Substitutions in a minibinder against a Burkholderiales Hpt domain-containing protein

The target was an Hpt domain-containing protein from Burkholderiales, and the sequence used may represent one domain of it. The site was a helical surface where methionine and phenylalanine side chains lay among polar and charged residues. All structures and binding effects were predicted by computation, with no experimental measurement.

Target sequence: MSTTSQNGQGFTFLDVERALDQVGDVAALHEMLDMLQDSLERDVPKIAALLAEGNVKSANRLLHALKGFIPIFCIDALCDHVTRVETFSKTASAEDVTPLYAVLRNDLEKLQSDIDHYMG

Starting minibinder, 70 residues: QEEERRRRRRRRILIALLLRFQALAAAGSESSEEEAKVLKKELEKAIKEYPDDDLKDFAEDILNSFREAQ

Co-folded model of the target and the binder:
Amino acid sequence: MSTTSQNGQGFTFLDVERALDQVGDVAALHEMLDMLQDSLERDVPKIAALLAEGNVKSANRLLHALKGFIPIFCIDALCDHVTRVETFSKTASAEDVTPLYAVLRNDLEKLQSDIDHYMG
Amino acid sequence: QEEERRRRRRRRILIALLLRFQALAAAGSESSEEEAKVLKKELEKAIKEYPDDDLKDFAEDILNSFREAQ
């Protein structure tokens, strides 16, 4: 019974084949994923904190950066999810964005696990 | 073949600069202002040399967000 793979590579959201096609070699991909992981470790909790402070503009800026980076490395399902939350955060209150971001955060944490698993 | 390899190299350079720039903006220290100026110029050059449009709007947004954070 299959339990974890969402894209045929043994990962939930990470798309190694797409990323390799874009960057051209494994060493470069490793360096970029290390940088992306650092960014996620910093920004995933920071977005939650900014929303808790009512600072939806700053949370949107961080979500916007994720919207740009995620398509390089990840399957479309995660890209679409990030885009929906980012777009909503342009016009909605922090109170309204918070529950949507909580759901997105779960997926972003699975991406972090995928990156850890790939890099090893 | 050669054109595709050149395109992937320029894409890789642009992506790496964007990730470094975002990390530098998050750090927010005064010593990073000089590094940020150098990185900003490298990013602007990489955007101009990048042959496709798929990352240009995002890269310009990242540049503008740094200016607004200062």

In the starting model, Ile15, Leu18 and Leu19 on binder helix 1 covered a patch formed by target Met32, Met35, Phe69 and Ile72. Binder Arg8, Arg11 and Arg12 met the region around target Gln22, while Phe58, Asp61 and Ile62 on binder helix 3 faced the stretch from target His64 to Phe69. Each mutant was made from, and compared with, the best design so far, called the current lead.

1. R12Y with L18G ranked far lower than the starting design. Binder Arg12 had hydrogen-bonded to the backbone of target Val23 and formed a salt bridge with Asp25, while binder Leu18 had rested on target Phe69. The mutant could not be placed reliably, so its contacts were unknown. Losing the charge or introducing glycine, which tends to destabilize helices, could each have contributed.

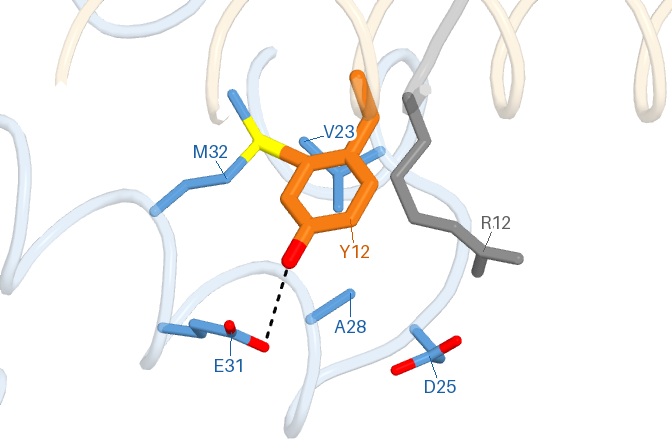
R12Y near target Val23, Asp25, Ala28 and Met32, with the old side chain gray, the new one orange and target residues blue. These views use one predicted model apiece and draw its polar contacts as dashes; the text goes by what most predictions agree on, which may be fewer bonds.

2. With R8H and L18R, predicted affinity fell sharply. Binder Arg8 had lain against target Gln22, and binder Leu18 against target Phe69, but no dependable arrangement emerged for the mutant. A charge beside the phenylalanine ring may have been unfavorable, although the two substitutions were not separated.

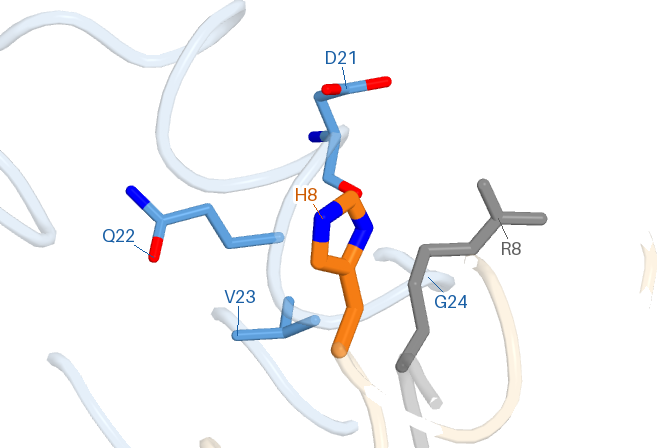
R8H, overlaid on the earlier design's pose, near target Asp21, Gln22 and Val23.

3. The mutant carrying L18I and A23L ranked far worse, leaving the starting design as the current lead. Binder Leu18 had contacted target Phe69, whereas binder Ala23 had only grazed target Arg42. Both new side chains were nonpolar like the old ones, and the modelled complex was too uncertain to explain the loss.

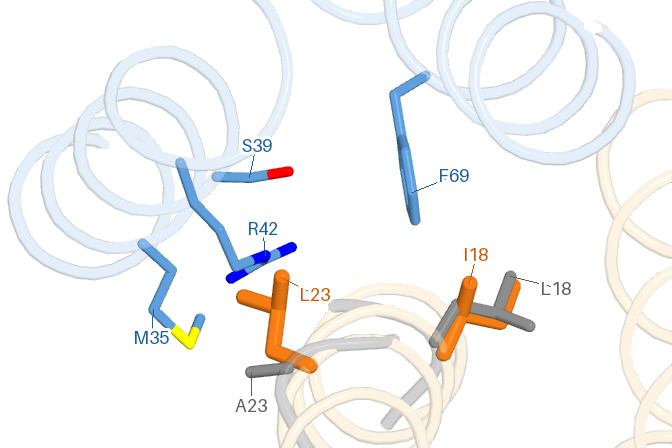
A23L and L18I, overlaid on the earlier design's pose, with target Met35, Ser39, Arg42 and Phe69.

4. A16Y with E68L increased predicted affinity, and this mutant became the current lead. Binder Ala16 had scarcely reached target Met32 and Met35, whereas the larger Tyr16 lay against Met35, a favorable type of pairing between an aromatic ring and methionine. Binder position 68 made no persistent target contact before or after. The tyrosine was the more visible explanation, but an indirect effect of Leu68 remained possible.

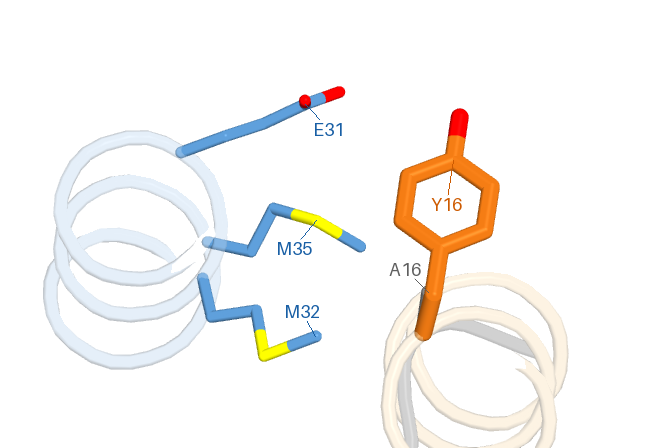
A16Y beside target Glu31, Met32 and Met35.

5. L19K made predicted binding much weaker. Binder Leu19 had sat among target Met32, Met35 and Phe69, and the mutant had no reliable placement. The likely cause was the cost of burying a charged amine in this hydrophobic patch.

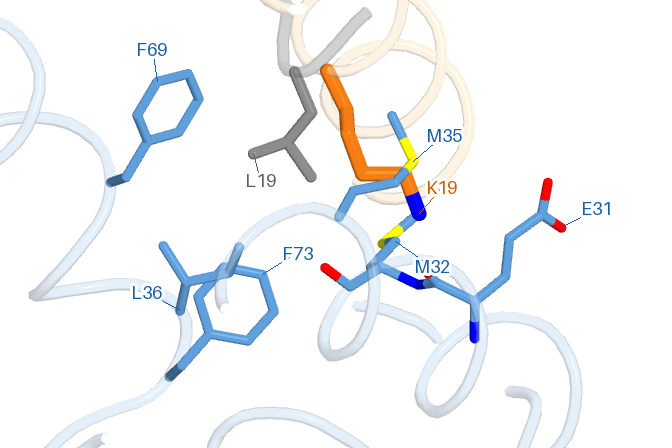
L19K, overlaid on the earlier design's pose, among target Met32, Met35, Leu36 and Phe69.

6. R11Y combined with Q22L ranked far lower. Binder Arg11 had contacted target Gln22, and the binder's own Gln22 had leaned on target Phe69. The position of the mutant on the target was uncertain, so the loss could not be traced to either substitution.

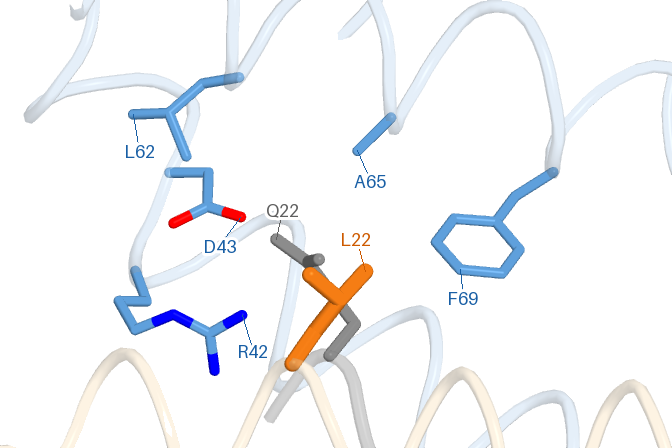
Q22L near target Arg42, Asp43 and Phe69.

7. With Q22H, predicted affinity rose, and the substitution was carried forward. Binder His22 kept the contact that glutamine had made with target Phe69 and added a hydrogen bond to target Asp43. A ring able to donate a hydrogen bond appeared to suit this position between an aromatic and an acidic side chain.

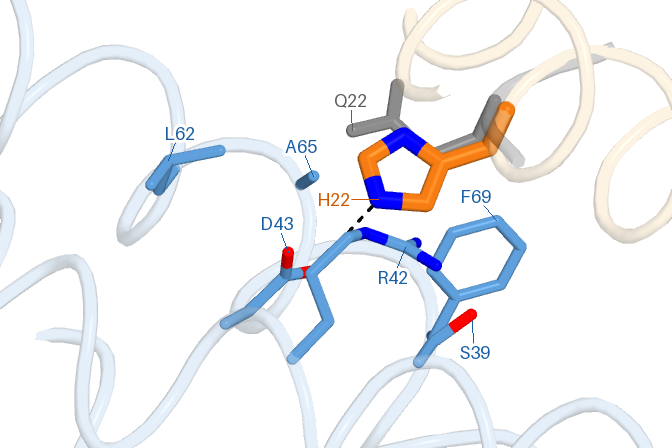
Q22H with target Ser39, Arg42, Asp43 and Phe69.

8. F58E caused a large decrease in predicted affinity. Binder Phe58 had covered target Ala65, Gly68 and Phe69, but glutamate retained only Gly68. Binder Leu18 and Ala26 also lost contacts, which gains at binder Arg12 and Leu19 evidently did not offset. Small residues such as alanine and glycine leave a shallow surface that probably suited a flat ring better than a carboxylate.

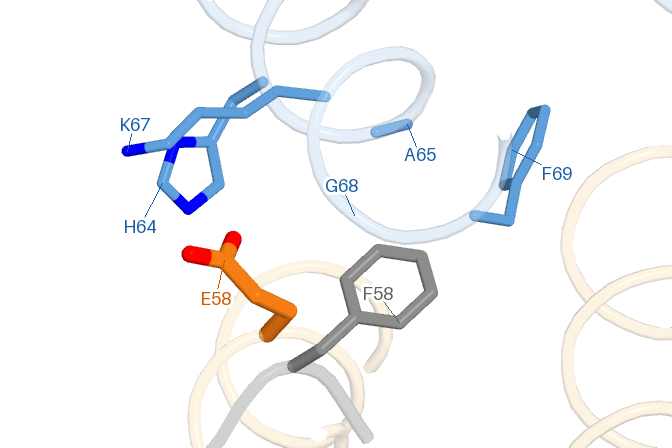
F58E opposite target Ala65, Gly68 and Phe69.

9. A23N ranked higher and joined the current lead. Where alanine had just brushed target Arg42, binder Asn23 hydrogen-bonded to that residue and to the backbone of target Met35, and also contacted target Ser39. The short amide can both donate and accept hydrogen bonds, which probably accounted for the gain.

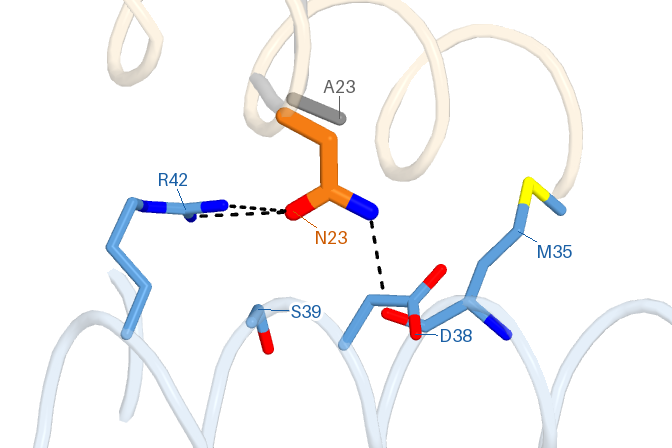
A23N beside target Met35, Asp38, Ser39 and Arg42.

10. For I15F with F58Y, predicted binding was far weaker. Binder Phe15 kept isoleucine's contact with target Ile72 but not with Met32, and binder Arg12 and Leu19 also lost that methionine. Binder Tyr58 preserved the ring's contacts and added a hydrogen bond to the backbone of target Ala65. Poorer packing around Met32 may have outweighed the new polar contacts, though neither substitution was tested alone.

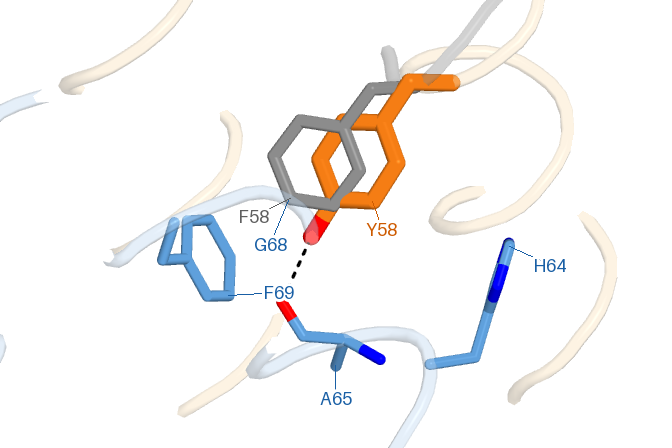
F58Y with target His64, Ala65, Gly68 and Phe69.

11. R20K left predicted affinity about unchanged and was not retained. In the current lead, binder Arg20 made only glancing contact with target Met35, and lysine did the same. The result was consistent with a charge-preserving exchange at the margin of the interface.

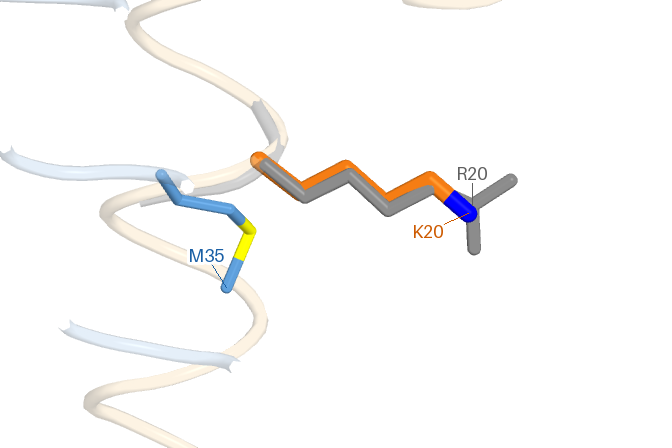
R20K next to target Met35.

12. The mutant with R11E and L18V ranked worse. Binder Arg11 had hydrogen-bonded to target Gln22, whereas Glu11 found no lasting partner. Binder Val18 still reached target Phe69, and nearby contacts were both gained and lost. Losing the arginine's interaction was a plausible cause, but valine, which is smaller and less suited to helices than leucine, may have shared in it.

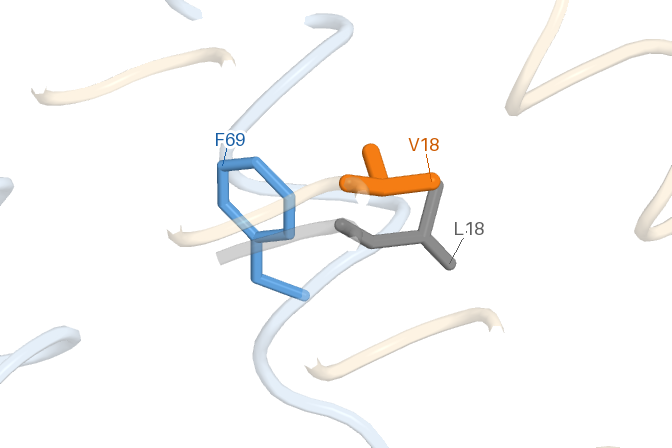
L18V beside target Phe69.

13. Predicted affinity decreased with F58W. Binder Trp58 kept target Gly68 and Phe69 but exchanged the contact with Ala65 for packing and a backbone hydrogen bond at target His64. The larger ring seemed to fit this surface less well, despite the added bond.

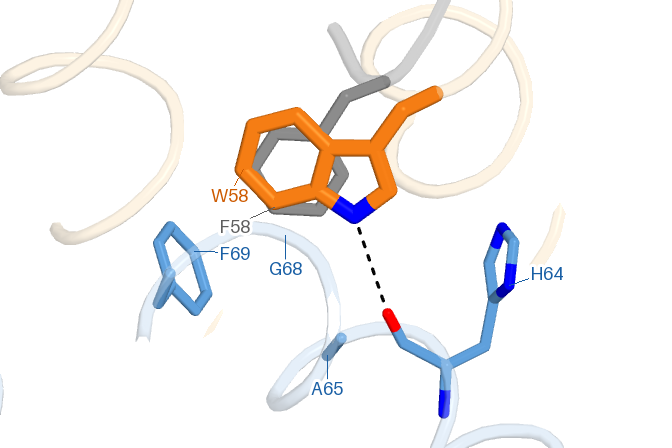
F58W opposite target His64, Ala65, Gly68 and Phe69.

14. H22Y ranked about level with the current lead, which kept histidine. Binder Tyr22 preserved the hydrogen bond to target Asp43 and the contact with Phe69, and also reached target Ser39 and Ala65. Elsewhere, binder Phe66 gained a contact while Leu19 and Ala26 lost some. Either polar ring apparently met the needs of this position.

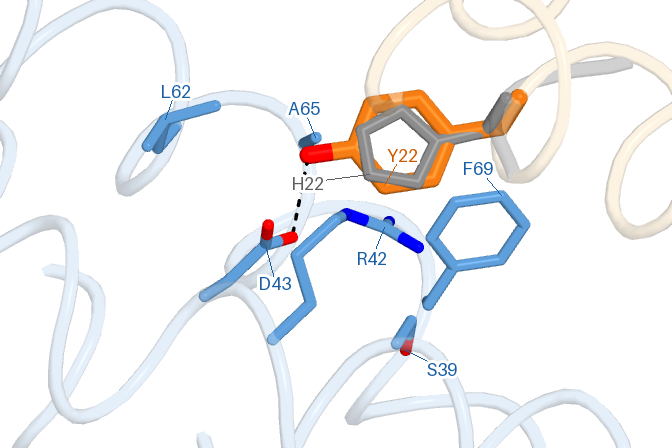
H22Y among target Ser39, Asp43, Ala65 and Phe69.

15. L19M with A26Y gave similar predicted binding, and neither was carried forward. Binder Met19 kept leucine's contacts with target Met35, Leu36 and Phe69, trading Met32 for Phe73. Binder Tyr26 stayed on target Arg42 and added Leu62. Gains and losses across the interface may have cancelled, and methionine seemed an acceptable hydrophobic replacement in this pairing.

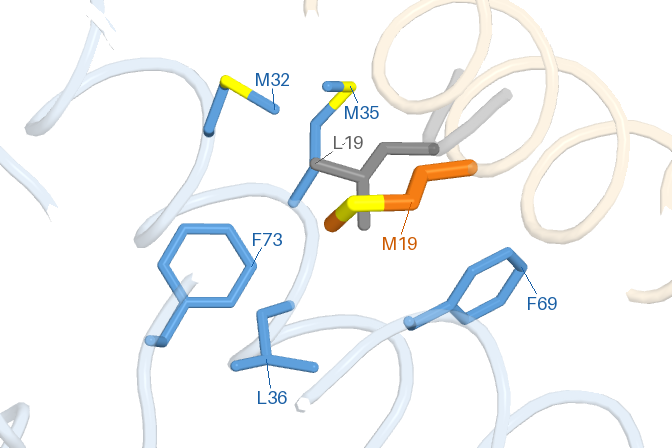
L19M among target Met32, Met35, Leu36, Phe69 and Phe73.

16. With L18F and F58D, predicted affinity fell steeply. Binder Asp58 hardly reached target Gly68, while binder Phe18 extended from target Phe69 onto Ala65 and Gly68, the surface that Phe58 had covered. A ring supplied from helix 1 did not rescue the mutant, whose loss resembled that of the other acidic substitution, F58E.

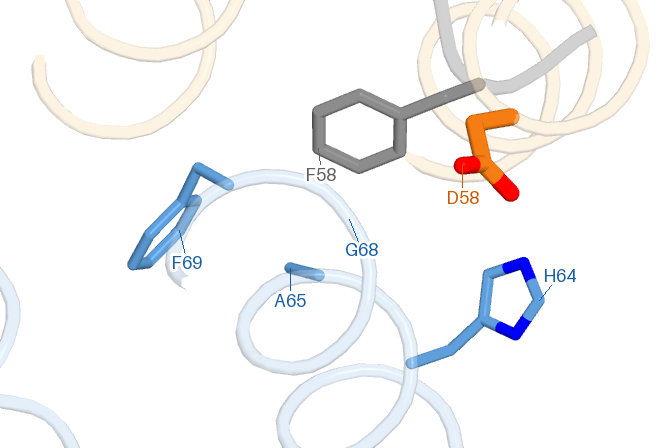
F58D near target His64, Ala65, Gly68 and Phe69.

17. N23M together with F58V ranked far worse. Binder Met23 lay against target Met35 and bonded to target Arg42 through its own backbone, but lacked asparagine's hydrogen bond to Met35 and its contact with Ser39. Binder Val58 held only target Gly68, losing Ala65 and Phe69. Either substitution could have been responsible.

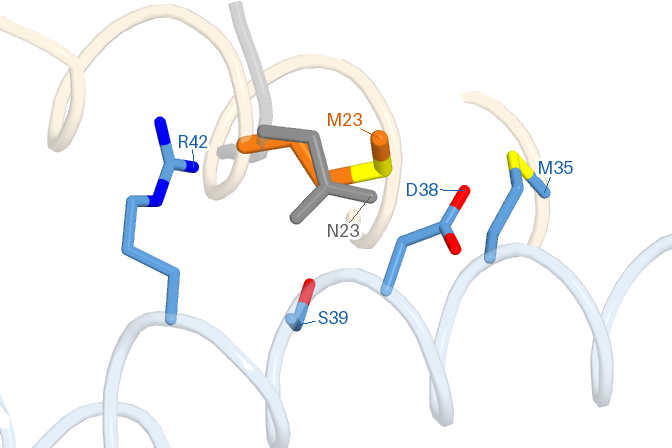
N23M with target Met35, Asp38, Ser39 and Arg42.

18. I62M with S65E made predicted binding stronger, and both were kept. Binder Ile62 had only skimmed target Ala65 and Phe69 in the current lead, whereas the longer, flexible Met62 settled against Phe69. Binder Ser65 had lacked a stable contact, and Glu65 lightly touched target Arg61 and His64. Closer packing, weak charge attraction or both may have helped.

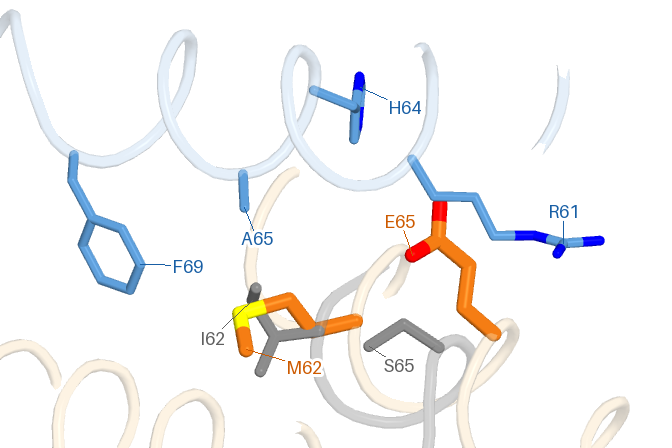
I62M and S65E opposite target Arg61, His64, Ala65 and Phe69.

Mutant 18 was the best design overall, carrying A16Y, Q22H, A23N, I62M, S65E and E68L. It ranked far higher than the starting design, and its interface was predicted with confidence.

Final sequence: QEEERRRRRRRRILIYLLLRFHNLAAAGSESSEEEAKVLKKELEKAIKEYPDDDLKDFAEDMLNEFRLAQ

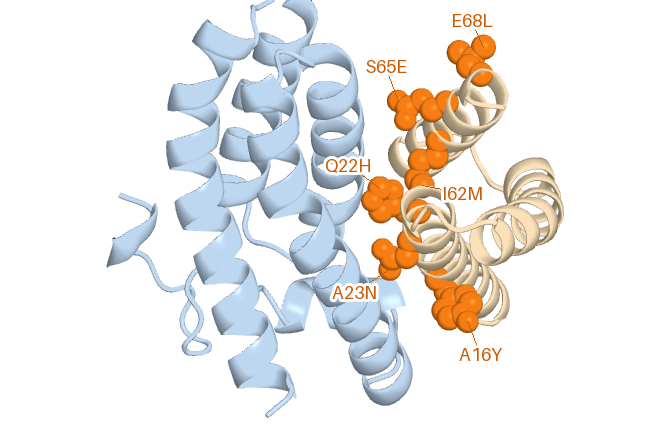
The whole final complex, with the target pale blue, the binder pale orange and side chains that differ from the start as orange spheres.

The predictions favored a hydrophobic center built around target Phe69, Met32 and Met35. Binder position 19 called for a nonpolar side chain, leucine or possibly methionine, flanked by Ile15 and Leu18. Phenylalanine did best at binder position 58, over target Ala65, Gly68 and Phe69. Binder Tyr16 and Met62 extended this packing, although each arrived with a second substitution.

Around that center, the predictions favored hydrogen-bonding side chains: histidine or tyrosine at binder position 22 for target Asp43, and asparagine at position 23 for target Arg42 and the Met35 backbone. Binder Arg11, Arg12 and Asp61 supplied further bonds to target Gln22, Val23 and His64, respectively. The changes to avoid were lysine at binder position 19 and an acidic or larger side chain at position 58. Every mutant that replaced binder Leu18 also ranked lower, but always with another substitution present, so the case for keeping that leucine was less direct.